# Side-chain swaps in a minibinder for YbeY

The target is endoribonuclease YbeY from Halonatronomonas betaini, or possibly one domain of it.

Target sequence: MLNNLIDDERLDSNLLADLKELADNLLLDKSINDAEISITFVGNSKIKELNKTYRDKDEVTDVLSFPIDEELLGEVIISLPRALEQAKDYGHSLRREVGFLMVHGLLHILGYNHKSDADKAEMRKAEEELLEDHGFTR

Starting binder: RIFFIIVFEPEDPNKPRFRFTAFDDKGNSMVFLFSFDTKLEDGYVPVPYQTKDGTWKSLLVKIENPKEMSFMEYLQFAKKTFRELIKQQ

All structures here are computed, and every verdict on binding is a prediction drawn from them, not a measurement.

## F3G

The starting binder is the first template. Its Phe3, on the first strand, rests against target Leu19, Lys20, Ala23, Ile37, Ile39 and Met102. Should we worry that F3G will wreck binding?

No, predicted binding improves. The binder shifts, Gly3 makes a backbone hydrogen bond with target Ile37, and binder Arg1 trades its salt bridge from target Asp24 to Glu36. Removing the ring may let the strands pair more comfortably. This variant becomes the template.

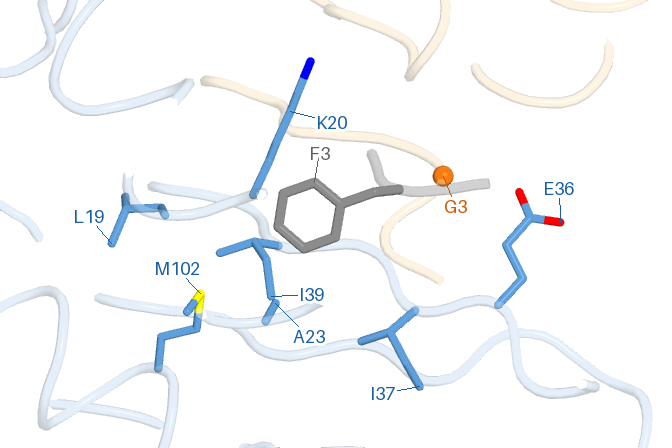
F3G near target Leu19, Ile37 and Ile39, with the old side chain gray, the new one orange and target residues blue. These views use one predicted model apiece and draw its polar contacts as dashes; the description keeps to bonds found in a majority of the models.

## R1I+G3P+T21I

Binder Arg1 holds target Ala35, Glu36 and Ile37, Gly3 pairs with Ile37, and Thr21 touches Ile6. Would you agree that R1I+G3P+T21I beats the template?

The prediction disagrees: it is far worse, with no reliable placement. Proline lacks a backbone NH and could disrupt strand pairing, though any of the swaps may contribute.

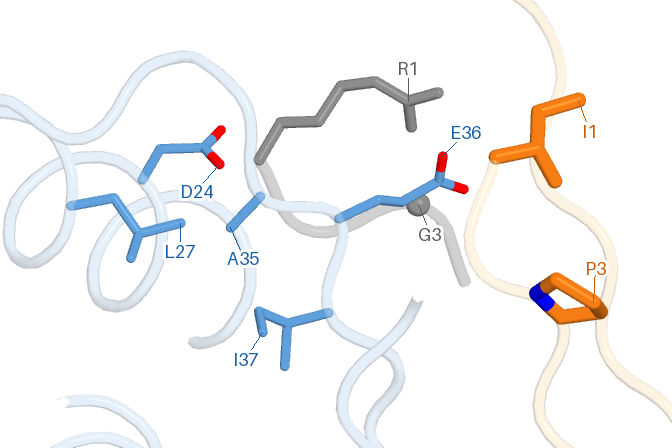
R1I and G3P, overlaid on the earlier pose, near target Ala35, Glu36 and Ile37.

## R1K+F4V+F23L

Binder Arg1 bridges to target Glu36, Phe4 pairs with the Ile39 backbone, and Phe23, on the second strand, touches Ile6 and Leu16. Does R1K+F4V+F23L retain, exceed or fall short of the template's binding?

It is predicted to fall far short. No trustworthy pose emerges, so contacts cannot explain the loss.

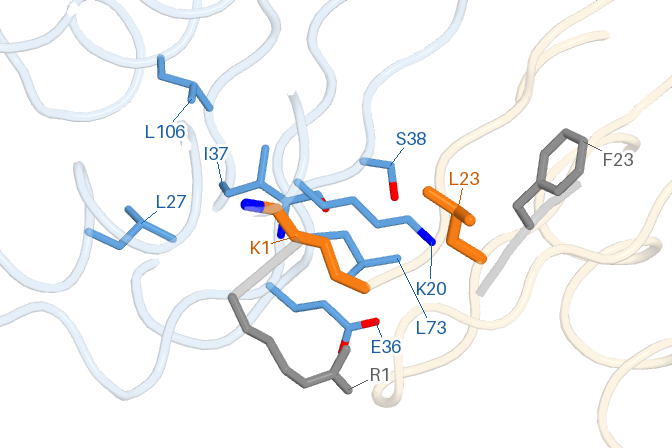
R1K and F23L, overlaid on the earlier pose, near target Lys20, Glu36 and Ile37.

## I5V

The binder's first strand sets Ile5 against target Leu16, Lys20 and Phe41. Is I5V cause for concern?

Yes, binding is predicted to worsen. Val5 keeps Leu16 and Phe41 but misses Lys20, and binder Ile2 loses contacts too. Being a carbon shorter, valine probably fills this greasy patch less well.

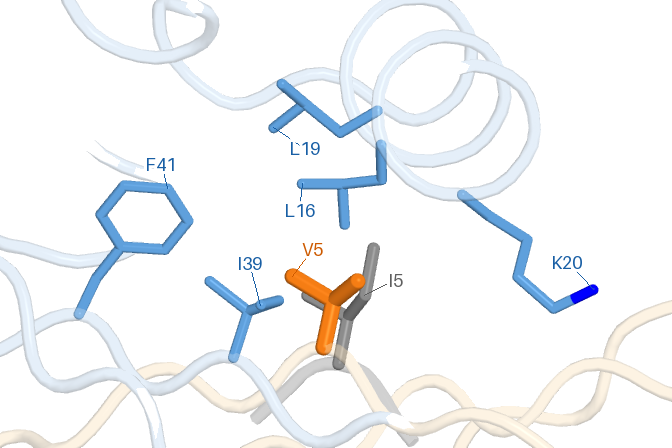
I5V near target Leu16, Lys20 and Phe41.

## R1K+E9A+F23M

Binder Arg1 holds target Ala35 through Ile37, loop residue Glu9 grazes Asn3 through Leu5, and Phe23 touches Ile6 and Leu16. Is it fair to call R1K+E9A+F23M a better binder?

No, it is modelled as far worse. Ala9 pairs with the target's Phe41 backbone and Met23 touches Leu16 and Lys20, but Lys1 only hydrogen-bonds to Asp34. A looser hold at the binder's tip may be responsible.

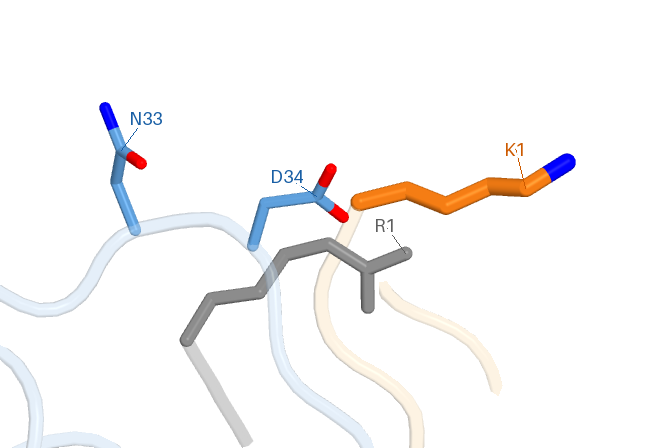
R1K near target Asn33 and Asp34, with the old binder overlaid on the new pose.

## F34R

Phe34, on the binder's third strand, has no lasting target contact. Does F34R match, surpass or trail the template?

It trails badly in the prediction. Arg34 also stays off the target, yet the binder shifts and its Thr21 and Phe23 lose target Ile6. Perhaps the ring supports the binder's fold in a way a charged side chain cannot.

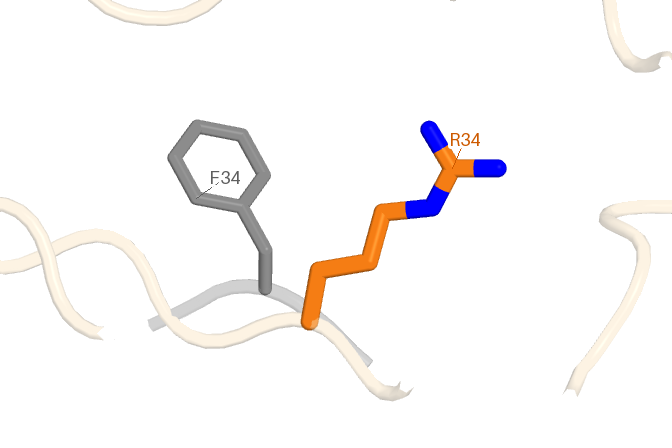
F34R, with the old binder overlaid on the new pose and no target residue close enough to draw.

## I2Y+R19F+R83A

Binder Ile2 nestles against target Ala23, Ile37 and Ile39, Arg19 hydrogen-bonds to Asn4, and the helix's Arg83 bridges to Glu36. Might I2Y+R19F+R83A damage binding?

Yes, a large drop is predicted. The pose moves, and although Phe19 finds target Leu5 and Ile6, Tyr2 and Ala83 hold nothing steadily. Binder Arg1 also releases target Glu36, so lost charge pairing may contribute.

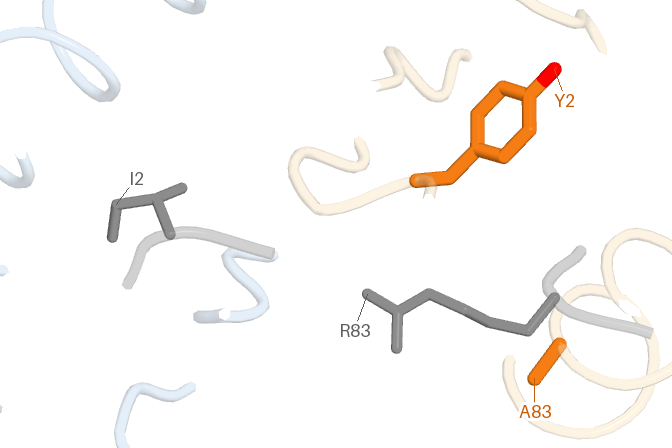
I2Y and R83A, with the old binder overlaid on the new pose and no target residue close enough to draw.

## I2E+F23W+D24L

Binder Ile2 touches target Ala23, Ile37 and Ile39, Phe23 meets Ile6 and Leu16, and Asp24 hydrogen-bonds to Lys20. Would you back I2E+F23W+D24L over the template?

The prediction does not: it is far worse, and its position is uncertain. A charge in a nonpolar patch or an oversized ring could each be at fault.

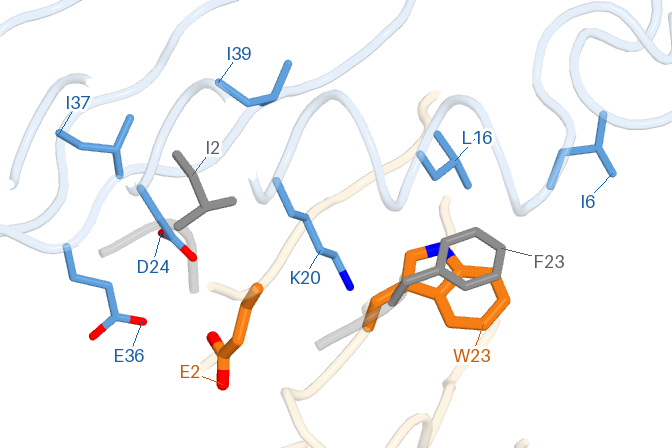
I2E and F23W, overlaid on the earlier pose, near target Leu16, Ile37 and Ile39.

## V7I+F23I+F71L

Binder Val7 touches target Ile6 and Phe41, Phe23 meets Ile6 and Leu16, and the helix's Phe71 covers Val42, Lys46 and Leu50. Does V7I+F23I+F71L keep, raise or lower binding?

Predicted binding falls sharply. Ile7 exchanges target Phe41 for Leu11, Ile23 only brushes Leu16, and Leu71 loses Val42. Thinner packing without the rings is a plausible cause.

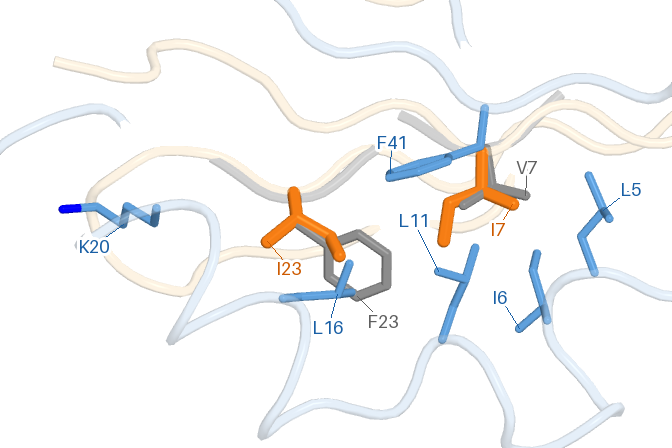
V7I and F23I near target Ile6, Leu11, Leu16 and Phe41.

## F8Q+P10E+F82A

Binder Phe8 pairs with the target's Phe41 backbone and leans on Val42 and Lys46, Pro10 skims Leu2, and Phe82 has no stable target contact. Should F8Q+P10E+F82A worry us?

No, binding is expected to strengthen. Gln8 keeps the pairing, touches target Leu2 and Val42, and hydrogen-bonds to the Gly43 backbone. Glu10 hydrogen-bonds to target Asn3, while Ala82 stays clear. Elsewhere, binder Ile5 gains target Leu19, and Arg1 leaves Glu36 for Asn33. The new polar bonds may help, but no swap is tested alone. This variant becomes the template.

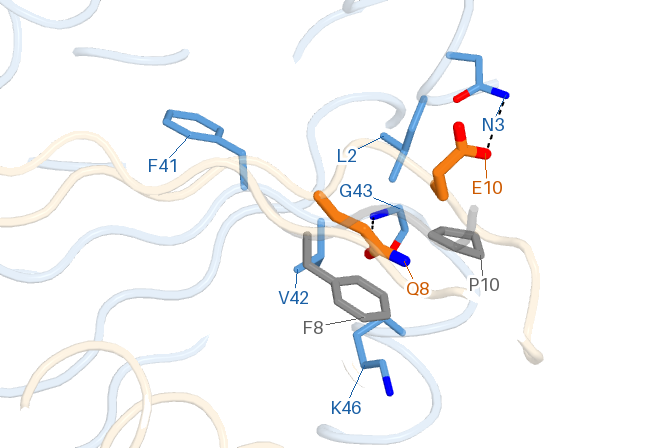
F8Q and P10E near target Leu2, Asn3, Val42 and Gly43.

## F4N+E9W+R83Q

Binder Phe4 pairs with the backbone of target Ile37 and Ile39, Glu9 touches Ile6, and Arg83 bridges to Glu36. Do you agree that F4N+E9W+R83Q improves on the template?

It is computed to be far worse. Trp9 reaches target Phe41, Val42 and Lys46, and Gln83 hydrogen-bonds to Glu36, but the binder shifts and Asn4 loses its pairing. Asparagine is a poor strand former and may loosen this edge.

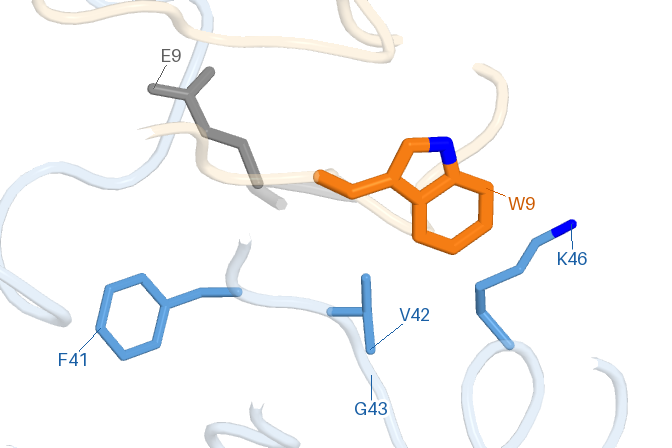
E9W near target Phe41, Val42 and Lys46, with the old binder overlaid on the new pose.

## E11Q+F71W+Q76H

Binder Glu11 touches target Leu2, Phe71 rests on Lys46 and Leu50, and Gln76 hydrogen-bonds to Glu75. Does E11Q+F71W+Q76H equal, beat or lag the template?

Predicted binding is about equal. Trp71 adds target Thr40, Val42 and Ile77, while Gln11 only grazes Leu2 and His76 loses its bond. Gains and losses may cancel, and the template stays.

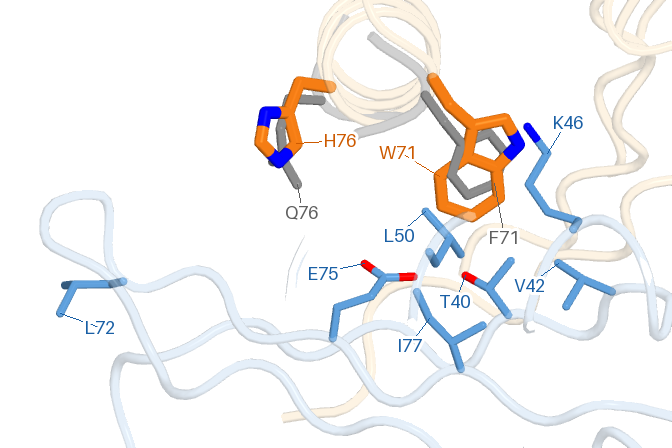
F71W and Q76H near target Val42, Leu50, Glu75 and Ile77.

## I2K

In this template, binder Ile2 only skims target Glu36 and Ile37. Could I2K spoil binding?

No, predicted binding is about unchanged. Lys2 lies against target Glu36 without a salt bridge. This loop position probably contributes little now, and the swap is not kept.

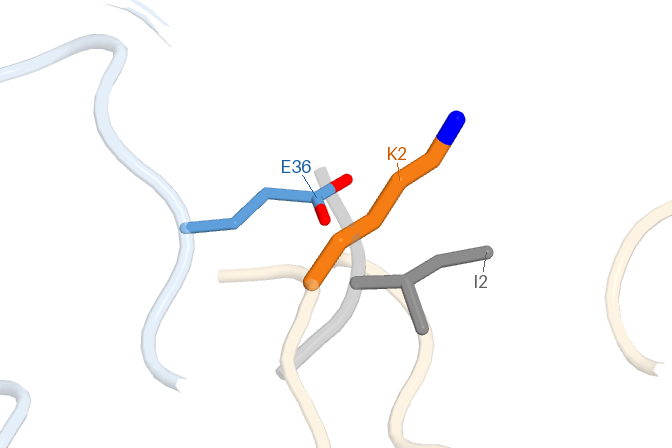
I2K beside target Glu36.

## V7I+I63S+K79R

Binder Val7 touches target Ile6, Leu11 and Phe41, Ile63 has no steady partner there, and the helix's Lys79 bonds to Ser38 and Glu75. Is V7I+I63S+K79R the stronger binder?

No, it is predicted to be weaker. Arg79 keeps those bonds, Ser63 stays off the target, and Ile7 trades Leu11 for Leu16. Binder Ile5 loses target Leu19 and Lys20, possibly because the larger Ile7 nudges the strand.

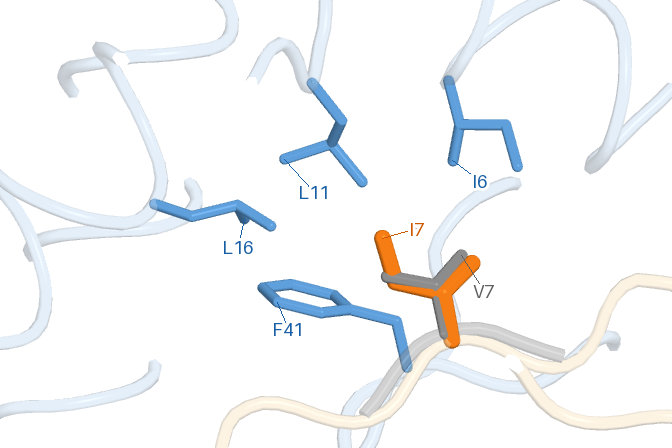
V7I near target Ile6, Leu11, Leu16 and Phe41.

## I5V+Q8P+V47I

Binder Ile5 covers target Leu16, Leu19, Lys20 and Phe41, Gln8 bonds to the Phe41 and Gly43 backbone, and Val47 lacks lasting target contact. Does I5V+Q8P+V47I retain, exceed or fall short of the template's binding?

It falls short in the model. Val5 misses target Leu19 and Lys20, echoing I5V alone, and Ile47 stays clear. Pro8 touches target Leu2, Ile6 and Phe41 but loses the hydrogen bonds, which probably adds to the cost.

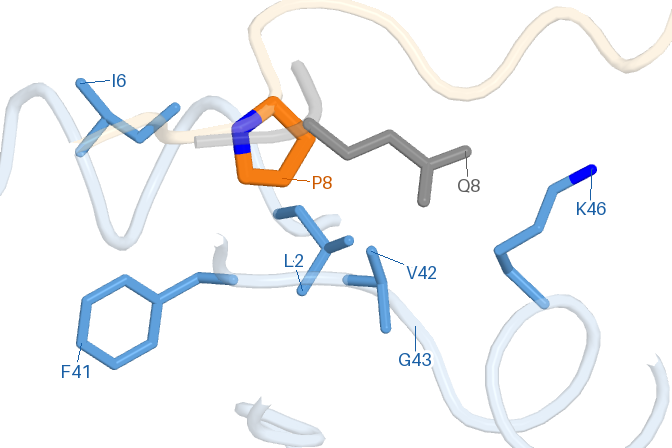
Q8P near target Leu2, Phe41 and Gly43.

## F71R

Binder Phe71 lies against target Lys46 and Leu50. Should we be wary of F71R?

Yes, predicted binding is far worse. The binder moves, and Arg71 bridges to target Asp69 instead. A positive charge probably suits neither greasy Leu50 nor like-charged Lys46.

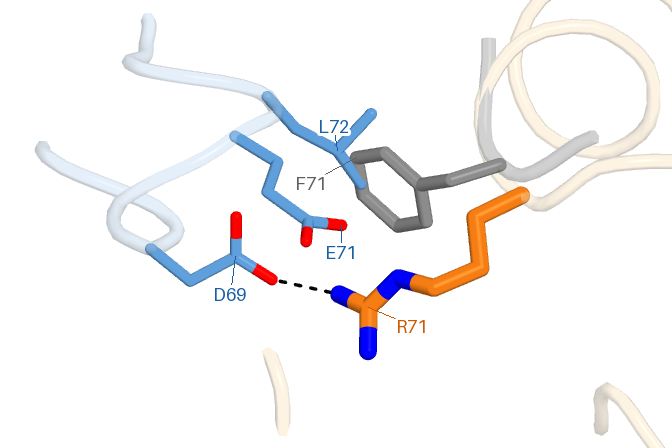
F71R near target Asp69, Glu71 and Leu72, with the old binder overlaid on the new pose.

## S70W+M72N+K79V

Binder Ser70 grazes target Tyr54, Met72 sits against Tyr54, Phe66 and Glu75, and Lys79 bonds to Ser38 and Glu75. Would you rank S70W+M72N+K79V above the template?

The prediction puts it far below. Trp70 meets target Tyr54, but Asn72 and Val79 make only glancing contacts. Losing the helix's nonpolar packing and Glu75 salt bridge likely outweighs that gain.

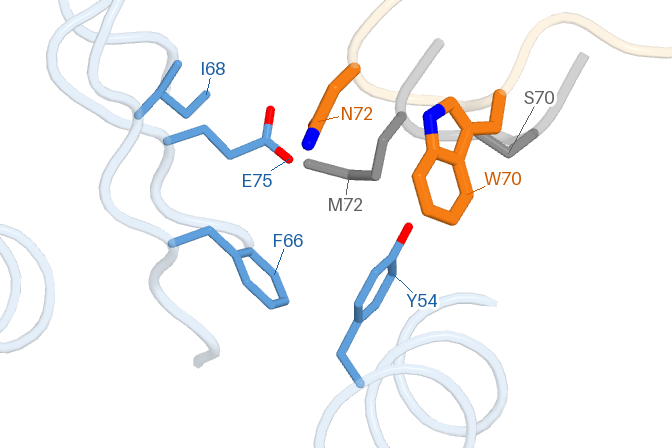
M72N and S70W near target Tyr54, Phe66, Ile68 and Glu75.

## What YbeY wants from a binder

The best design carries F3G+F8Q+P10E+F82A. It is predicted to bind far better than the start, with a confidently modelled interface.

Final binder: RIGFIIVQEEEDPNKPRFRFTAFDDKGNSMVFLFSFDTKLEDGYVPVPYQTKDGTWKSLLVKIENPKEMSFMEYLQFAKKTARELIKQQ

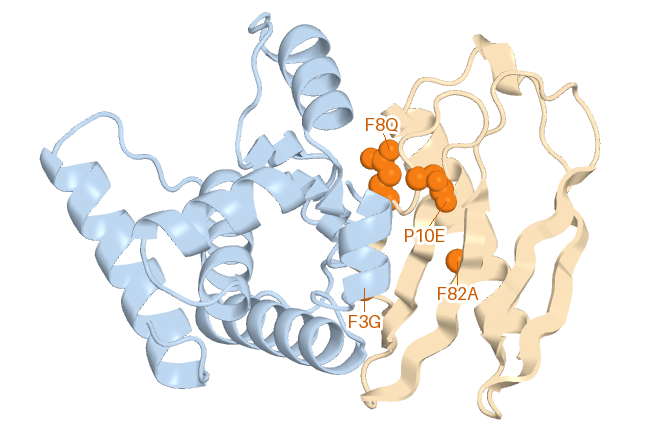
The final complex, with the target pale blue, the binder pale orange and side chains that differ from the start as orange spheres.

The predictions favor a strand that pairs binder positions 4, 6 and 8 with the target backbone from Ile37 to Phe41. They prefer glycine to phenylalanine at binder position 3, and isoleucine to valine at 5, against target Leu16, Leu19, Lys20 and Phe41. Binder Val7 and Phe23 extend that nonpolar packing, while polar Gln8 and Glu10 suit target Gly43 and Asn3, though these are tested only in combinations.

On the binder's helix, the models favor an aromatic ring at 71 against target Lys46 and Leu50. Grouped swaps also suggest keeping Met72 against target Tyr54 and Phe66, and positive side chains at 79 and 83 for target Glu75 and Glu36.

The predictions argue against arginine at binder position 71 or 34, even though 34 lies off the interface. More tentatively, they discourage proline or asparagine in the pairing strand.